# Redesigning a nanobody against an excisionase family protein

The target was an excisionase family DNA-binding protein from Actinomycetes, possibly one domain of it, with the sequence MSGGMHEKRLYRIEEAAQLLGMGRTKTFAELKEGRLRSVRIGRVRLIPAEYIDEFVELLKREADSDGG

The binder was a nanobody, and the first reference was EVQLVESGGGLVQAGDSLRLSCTASGRIGFDKAVAWFRQAPGKEREFVSVIDLLDDDTDYADSVRGRFSISADSAKNTVYLQMNSLKPEDTAVYYCAVISIEDIENAPDPSVYEHWGQGTQVTVSS

Predicted structure:
């Protein structure tokens, strides 16, 4: 998600799901569990790019623990 | 297809409380929000309240804020509207409806809702 001058910082849920390669059901489950974090502007839920990165790091950490 | 059934309406006096229920025939996913609307005779359908089923965040029309409370019991596929300090102006048919969370910024707009209950009558006498 790093890139040029105008990189997107906030994603709608469906956009984050697409970036993560996850289906809708899994994405909402991860949001419900708090593992994929989000913020709100009014009623709208958005996912900062940083939270997408944190979620990937969480998964990597879990995979290292299970593999070990 | 999800079917919604409202219940709990009735005739009460001003100042009374009443609790409405909206029960779904199948699971309402946590990718949904549930709203209550009301319609008095000769008036347009009016937004009352909404709950985001992902985190139970709520919002209310100004006319009911502080008097009404929306909540969900996902185990029972049911959303409740607790109505306190009822006024004659609250007299209406109350409807529940469901939308996807992606559309929640438009929650007060009845035209974005695809699934509606049949309504339950609430009458508040002075």
């Amino acid at each position: 998600m790093s890139g040029g001058m105008h990189e997107k910082r906030l994603y709608r849920i469906e956009e984050a799901a697409q970036l993560l390669g996850m289906g809708r059901t899994k994405t909402f489950a991860e949001l419900k569990e708090g593992r994929l974090r989000s913020v709100r502007i009014g009623r709208v839920r958005l996912i900062p790019a940083e939270y997408i990165d944190e979620f990937v790091e969480l998964l990597k950490r879990e995979a290292d623990s299970d593999g070990g | 297809e999800v079917q919604l059934v409202e219940s709990g309406g009735g005739l009460v006096q001003a100042g009374d409380s009443l609790r409405l229920s909206c029960t779904a025939s199948g699971r309402i996913g946590f990718d949904k929000a549930v709203a209550w609307f009301r319609q008095a005779p000769g008036k347009e359908r009016e937004f009352v309240s909404v709950i985001d089923l992902l985190d139970d965040d709520t919002d209310y029309a100004d006319s009911v804020r502080g008097r009404f409370s929306i909540s969900a019991d996902s185990a029972k596929n049911t959303v409740y509207l607790q109505m306190n300090s009822l006024k004659p102006e609250d007299t209406a048919v109350y409807y529940c409806a469901v939308i996807s969370i992606e559309d929640i910024e438009n929650a007060p707009d009845p035209s974005v809702y695809e699934h509606w209950g049949q309504g339950t009558q609430v009458t508040v006498s002075s």

The site was strongly basic. Target helices supplied Ile13, Glu14, Arg24, Phe28, Ala29, Leu31 and Lys32; strands supplied Arg40, Val44 and Arg45; loops supplied Arg12 and Arg43. So a greasy patch around Phe28 and Leu31 lay among many positive charges. The nanobody met it with its three binding loops, CDR1 to CDR3. Residues are numbered sequentially along each chain.

Structures and outcomes alike were computed, not measured: each variant's effect was judged from its predicted interface. Each variant was built on the reference, the best design so far.

## 1. L54A, D55V and P108G

It seemed that L54A, D55V and P108G, placed together in the reference, were strongly unfavorable to predicted binding. In CDR2, Leu54 had packed on the target's Phe28, Leu31, Lys32 and Arg45, its backbone hydrogen-bonding to Lys32, while Asp55 had formed salt bridges with Arg40 and Arg45. Pro108, in CDR3, had packed on Arg43. The variant's modelled complex was too uncertain to show what replaced them. Losing Asp55's charge opposite two arginines may have hurt, but the three swaps cannot be separated. The reference stayed.

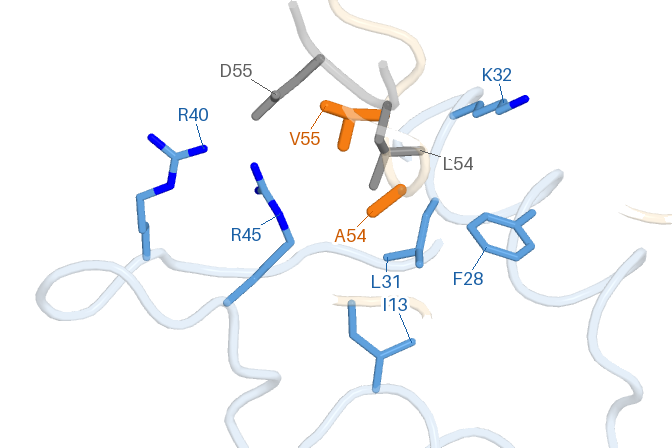
Close-up of L54A and D55V, with the old side chains gray, the new ones orange and target residues, including Phe28, Leu31, Arg40 and Arg45, blue. The close-ups each come from a single predicted structure, whose polar contacts are dashed; the description keeps to bonds found in a majority of the models.

## 2. D31L, I104W and E105Y

With D31L, I104W and E105Y, the predicted interface became much weaker. CDR1's Asp31 had packed on the target's Arg24 and Phe28 and paired with Arg24's charge. In CDR3, Ile104 had packed on Arg43, and Glu105 had made a salt bridge with Arg12 while packing on Val44. No reliable arrangement emerged for the new side chains. Two acids facing arginines had become uncharged, a likely handicap, though the bulky tryptophan could also have contributed. The reference was unchanged.

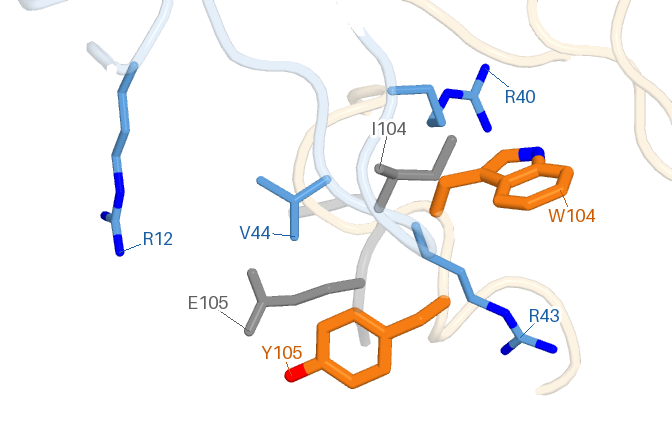
Close-up of I104W and E105Y beside the target's Arg12, Arg40, Arg43 and Val44.

## 3. D31K and D52N

Swapping in D31K and D52N left the binder a much weaker predicted binder of the target. Asp31 had paired with the target's Arg24, and CDR2's Asp52 with Arg40 and Arg45. The new contacts could not be read with confidence. Lysine puts a positive charge where the target already has one, so repulsion is a reasonable inference, but D52N's share stayed unknown. Neither swap was kept.

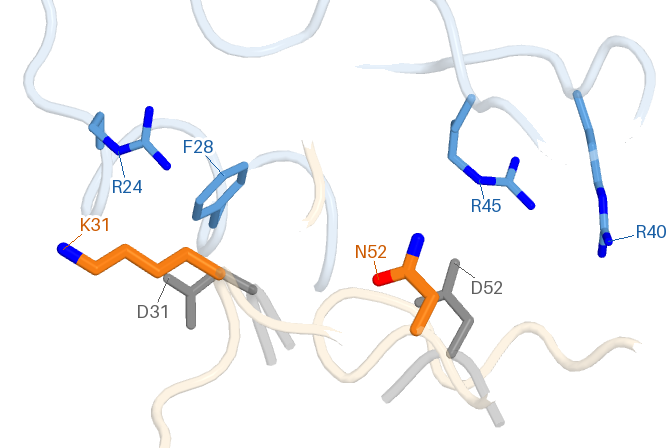
Close-up of D31K and D52N with the target's Arg24, Phe28, Arg40 and Arg45.

## 4. L54I and P108V

It seemed that L54I and P108V, placed in the reference, were inconsequential for predicted binding. Ile54 still packed on the target's Phe28, Leu31 and Arg45 and kept its backbone hydrogen bond to Lys32, though it no longer packed on Lys32. Leu53's backbone gained a hydrogen bond to that same lysine. Val108 made only slight contact with Arg43, where proline had packed. Isoleucine is about as greasy and large as leucine, which probably explains how much survived. Neither swap was carried forward.

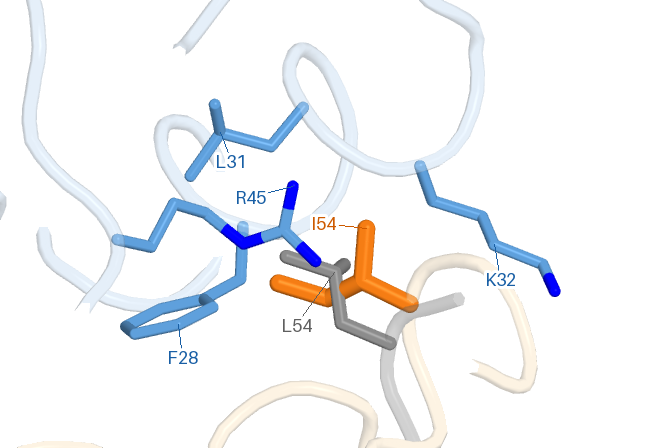
Close-up of L54I against the target's Phe28, Leu31, Lys32 and Arg45.

## 5. F30D, V50L and P108V

With F30D, V50L and P108V, the predicted interface became stronger. In CDR1, Phe30 had packed on the target's Lys32; Asp30 did the same and added a salt bridge, as opposite charges would allow. Leu50, in CDR2, touched Arg43 as lightly as valine had, and Val108 also only grazed it. Elsewhere, Ile104 now packed on Val44 and Ala107 on Arg43, while Leu54 lost its backbone hydrogen bond to Lys32. The gain belongs to the group, not to any one swap. All three entered the reference.

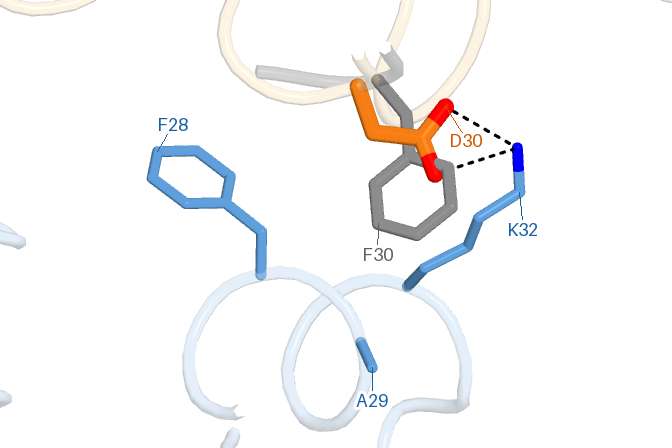
Close-up of F30D with the target's Phe28, Ala29 and Lys32.

## 6. S100R

Swapping in S100R left the binder a stronger predicted binder of the target. Ser100, in CDR3, had made only marginal contact with the target's Arg24; Arg100 sat near it with the same charge, which should not help by itself. Around it, Asp31's backbone gained a hydrogen bond to Arg24, and Glu102 packed on Glu14 and Phe28. Asp59 stopped packing on Arg43. Those neighboring gains may account for the result, but the direct contact does not. Arg100 joined the reference.

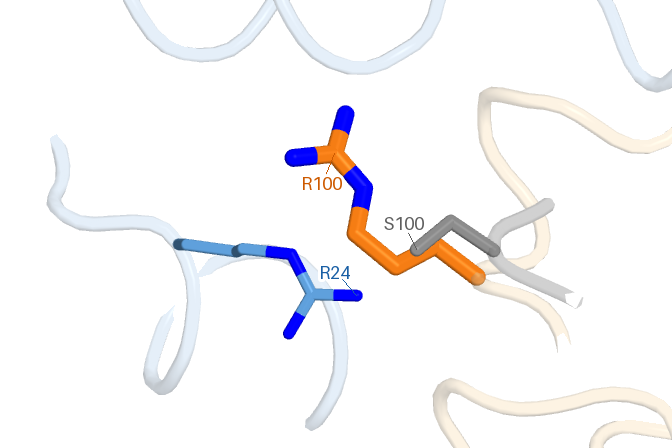
Close-up of S100R and the target's Arg24.

## 7. D31S, K32G and L54F

It seemed that D31S, K32G and L54F, placed in the reference, were strongly unfavorable to predicted binding. Ser31 kept the backbone hydrogen bond to the target's Arg24 and added one from its side chain, but lost the salt bridge. The binder's own Lys32 had scarcely met Arg24, and Gly32 made no steady contact. Phe54 actually gained packing on Phe28 and a backbone hydrogen bond to the target's Lys32. Asp52 lost its salt bridge with Arg45, and Ala107 its packing on Arg43. The missing charge at position 31 is a plausible cause, not an isolated one. The reference stood.

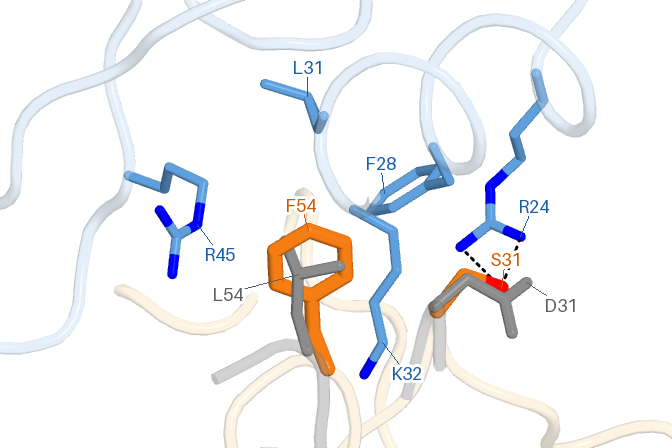
Close-up of D31S and L54F with the target's Arg24, Phe28, Leu31, Lys32 and Arg45.

## 8. D30F and I104T

With D30F and I104T, the predicted interface became neither stronger nor weaker. Phe30 gave up aspartate's salt bridge with the target's Lys32 but packed on Phe28, Ala29 and Lys32. Ile104 had packed on Arg43 and Val44, its backbone hydrogen-bonding to Arg43; Thr104 instead used its side chain to hydrogen-bond to Arg43's backbone. Glu105 lost its own backbone hydrogen bond to Arg43. Greasy contact at position 30 may have offset losses in CDR3. Neither swap was adopted.

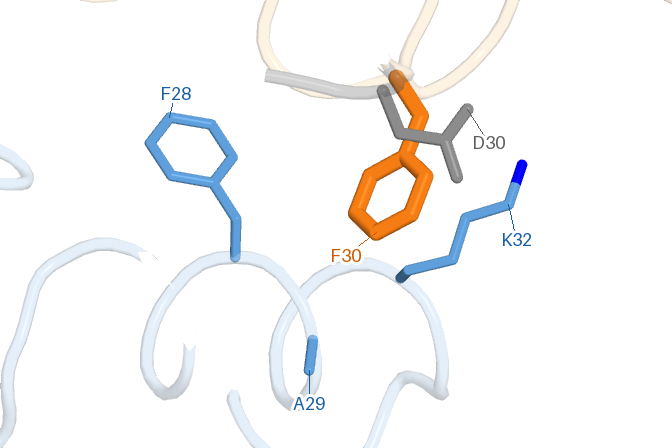
Close-up of D30F with the target's Phe28, Ala29 and Lys32.

## 9. L54F and E102D

Swapping in L54F and E102D left the binder a weaker predicted binder of the target. Phe54 added packing on Phe28 and a backbone hydrogen bond to Lys32. Asp102, in CDR3, kept the salt bridge with Arg24 but lost glutamate's packing on Glu14, Arg24 and Phe28, and its charge now lay near that of Glu14. Asp30's packing on Lys32, Asp31's backbone hydrogen bond to Arg24 and Asp52's salt bridge with Arg45 also went. Aspartate's shorter side chain may explain the lost packing at 102. The reference was retained.

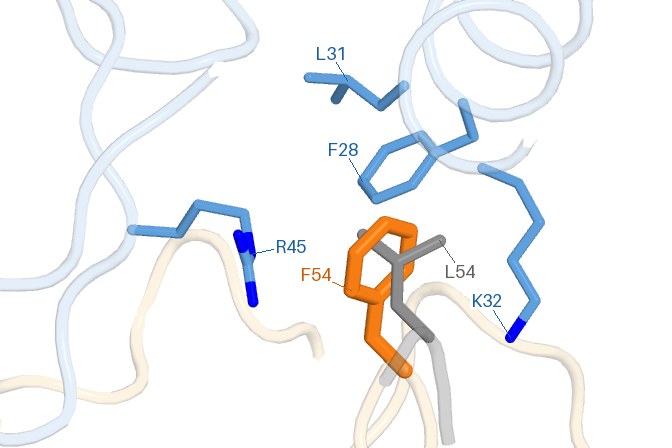
Close-up of L54F with the target's Phe28, Leu31, Lys32 and Arg45.

## 10. E102Q

It seemed that E102Q, placed in the reference, was strongly unfavorable to predicted binding. Glu102 had packed on the target's Glu14, Arg24 and Phe28 and made a salt bridge with Arg24. Gln102 kept only a hydrogen bond to Arg24. Asp31 also lost its backbone hydrogen bond there, and Arg100 no longer sat close by. With a single swap the effect is isolated: similar size did not make up for the missing negative charge, the likeliest reason for the drop. Glu102 remained.

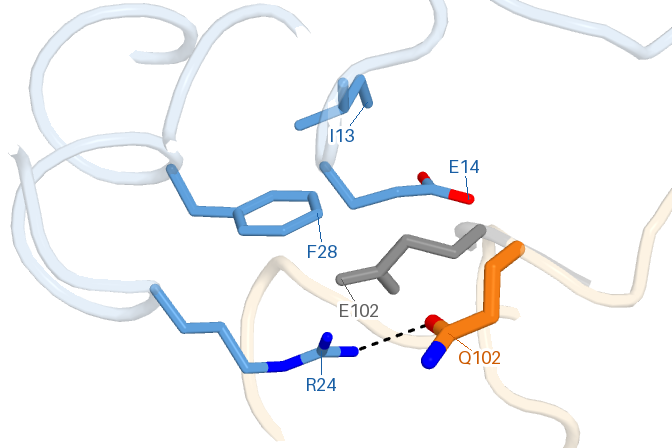
Close-up of E102Q with the target's Ile13, Glu14, Arg24 and Phe28.

## 11. D31S, L53P and D57Y

With D31S, L53P and D57Y, the predicted interface became much weaker. Ser31 hydrogen-bonded to the target's Arg24 but lost the salt bridge and the backbone hydrogen bond. Pro53, in CDR2, dropped leucine's slight touch on Lys32. Tyr57 packed on Arg40, Gly42 and Arg43, and its side chain hydrogen-bonded to Arg43's backbone, yet Asp57's salt bridge with Arg40 was gone. Leu54 and Glu105 lost packing on Arg45 and Val44. More contact from tyrosine apparently did not offset two lost charges, though L53P clouds the point. The reference held.

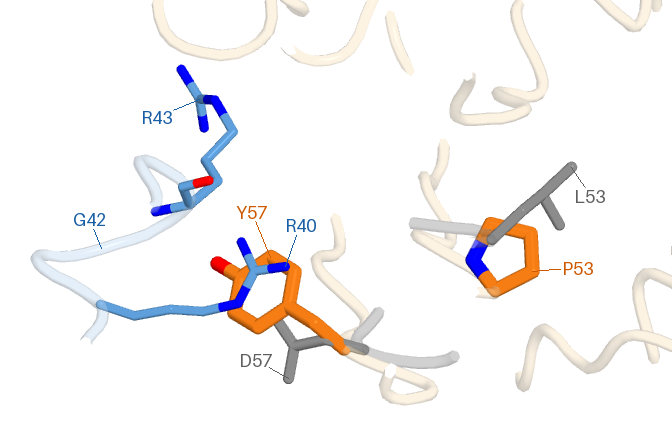
Close-up of L53P and D57Y with the target's Arg40, Gly42 and Arg43.

## 12. D31Y, D52G and V108F

Swapping in D31Y, D52G and V108F left the binder a much weaker predicted binder of the target. Asp31 had paired with Arg24, Asp52 with Arg40 and Arg45, and Val108 had only brushed Arg43. The model gave no dependable view of the replacements. Removing two negative charges from a basic site is a plausible reason, but the swaps came together. None was kept.

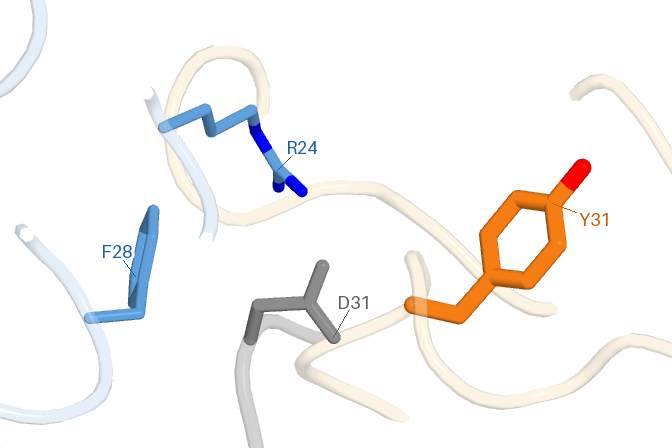
Close-up of D31Y, laid onto the earlier design's pose, with the target's Arg24 and Phe28.

## 13. L54I, D55I and I104L

It seemed that L54I, D55I and I104L, placed in the reference, were strongly unfavorable to predicted binding. Ile54 packed on Phe28, Leu31 and Lys32 but no longer on Arg45. Ile55 packed on Arg45, without aspartate's salt bridges to Arg40 and Arg45. Leu104 kept packing on Arg43 but lost contact with Val44 and its backbone hydrogen bond. New contacts from Leu53 to Lys32 and Asp57 to Arg45 did not rescue the variant, while Asp31, Glu102 and Glu105 each lost one. The lost charge at 55 is one likely contributor. The reference remained.

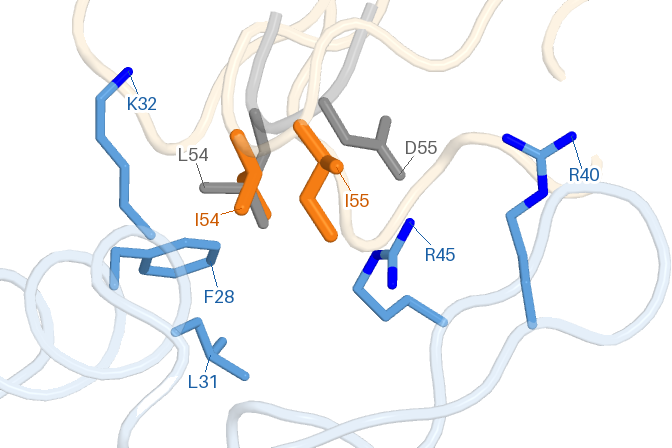
Close-up of L54I and D55I with the target's Phe28, Leu31, Lys32, Arg40 and Arg45.

## 14. D30F and D52N

With D30F and D52N, the predicted interface became stronger. Phe30 exchanged a salt bridge with the target's Lys32 for packing on Phe28, Ala29 and Lys32. Asn52 made no steady contact, where Asp52 had paired with Arg40 and Arg45, and Ala107 stopped packing on Arg43. Phenylalanine's greasy surface suits Phe28 and Ala29, but the contacts do not show why losing Asp52's charge was tolerated, or which swap helped. Both entered the reference.

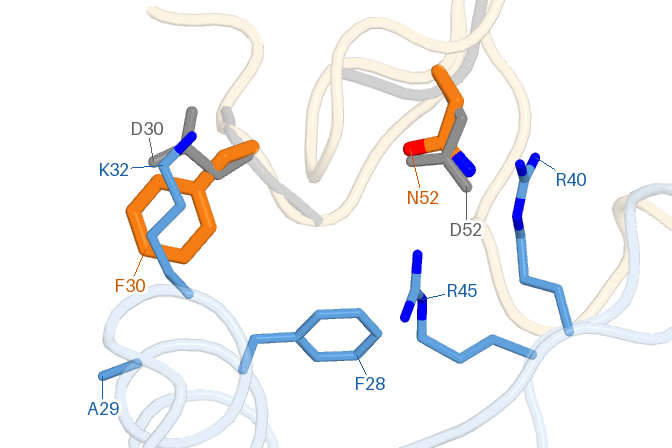
Close-up of D30F and D52N with the target's Phe28, Ala29, Lys32, Arg40 and Arg45.

## 15. D31G, I104S and E105D

Swapping in D31G, I104S and E105D left the binder a much weaker predicted binder of the target. Gly31 kept only its backbone hydrogen bond to Arg24. Ser104 scarcely met Arg43, where isoleucine had packed and hydrogen-bonded through its backbone. Asp105 still packed on Val44 but lost its backbone hydrogen bond to Arg43. Leu54 gained packing on Phe28, whereas Phe30 lost it there and on Ala29. Smaller side chains probably left less to hold the target, though no single swap can be blamed. The reference was kept.

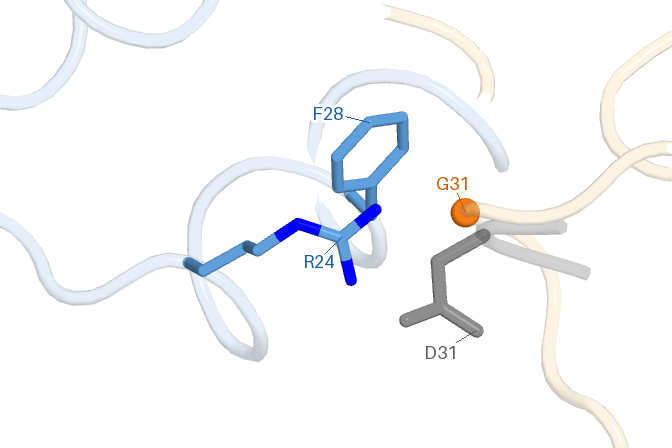
Close-up of D31G with the target's Arg24 and Phe28.

## 16. L54Q

It seemed that L54Q, placed in the reference, was strongly unfavorable to predicted binding. Leu54 had packed on the target's Leu31, Lys32 and Arg45, with a backbone hydrogen bond to Lys32. Glutamine's contacts could not be placed reliably. This was a lone swap, so the loss is its own; a polar side chain probably suits Leu31's surroundings poorly. Leu54 stayed.

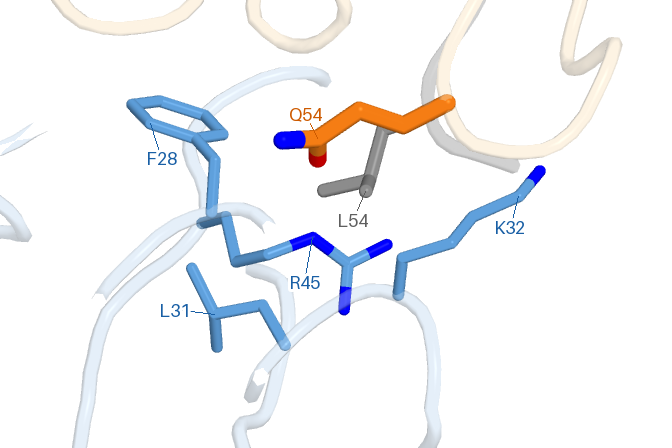
Close-up of L54Q, laid onto the earlier design's pose, with the target's Phe28, Leu31, Lys32 and Arg45.

## 17. D55L, D57Y and I104P

With D55L, D57Y and I104P, the predicted interface became much weaker. Asp55 had paired with Arg40 and Arg45, Asp57 with Arg40, and Ile104 had packed on and hydrogen-bonded to Arg43. The modelled complex offered no trustworthy replacement contacts. Two fewer negative charges beside these arginines may well have mattered, but proline's effect is tangled with theirs. The reference did not change.

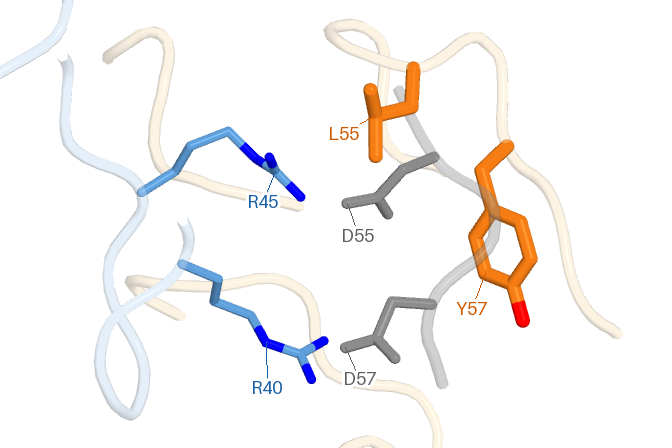
Close-up of D55L and D57Y with the target's Arg40 and Arg45.

## 18. I104F

Swapping in I104F left the binder a much weaker predicted binder of the target. Phe104 still packed on Arg43, but the backbone hydrogen bonds of residues 104 and 105 to Arg43 disappeared. So did Asp31's to Arg24 and Glu102's packing on Glu14; Leu53's new backbone hydrogen bond to Lys32 did not compensate. As the only swap, it was responsible, perhaps because the larger ring disturbed the neighboring fit. Ile104 was retained.

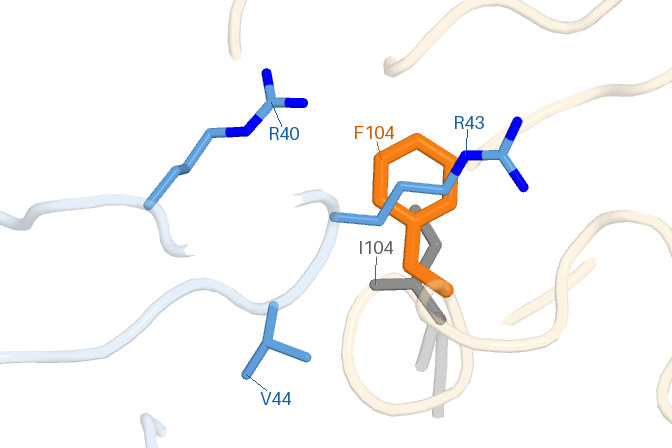
Close-up of I104F with the target's Arg40, Arg43 and Val44.

## The final design

The best design overall was the variant with D30F and D52N, predicted to bind far better than the start, through an interface modelled with moderate confidence: EVQLVESGGGLVQAGDSLRLSCTASGRIGFDKAVAWFRQAPGKEREFVSLINLLDDDTDYADSVRGRFSISADSAKNTVYLQMNSLKPEDTAVYYCAVIRIEDIENAVDPSVYEHWGQGTQVTVSS

It differed from the start by V50L, D52N, S100R and P108V; position 30 had returned to its original phenylalanine.

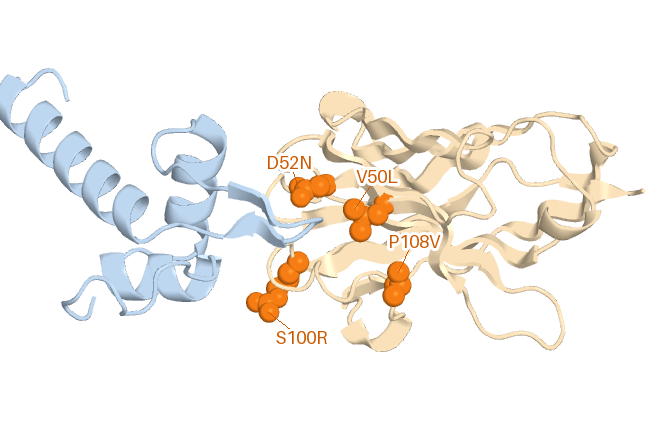
The whole final complex, with the target pale blue, the binder pale orange and the side chains that differ from the start shown as orange spheres.

## What this target wants from a binder

The predictions favor acids placed precisely against the target's arginines. The clearest case is Glu102, facing Arg24: glutamine alone was costly, and aspartate did worse in company. Asp31 also faces Arg24, and every replacement tried there came in a losing group. Asp55 and Asp57, near Arg40 and Arg45, look similar, though neither was tested alone. Not every acid is essential: Asp52 gave way to asparagine in a winning pair, despite that swap's earlier appearance in a losing one.

Position 54 wants a greasy side chain against Leu31 and Lys32. Glutamine alone failed badly; isoleucine passed in one pair but not in a later trio, and phenylalanine's extra contacts never came with a gain. Position 104 favors isoleucine beside Arg43. Phenylalanine alone was harmful, while threonine broke even alongside D30F. Position 30 accepts either aspartate, for Lys32, or phenylalanine, for Phe28 and Ala29.

Arg100 helped by itself, although its closeness to Arg24 does not explain why. Leu50 and Val108 arrived in a winning group, so their own worth is unsettled. What the predictions advise against is stripping acids from the arginine contacts, putting polarity at 54 or an aromatic ring at 104, and trusting a larger contact area to make up for a lost charge.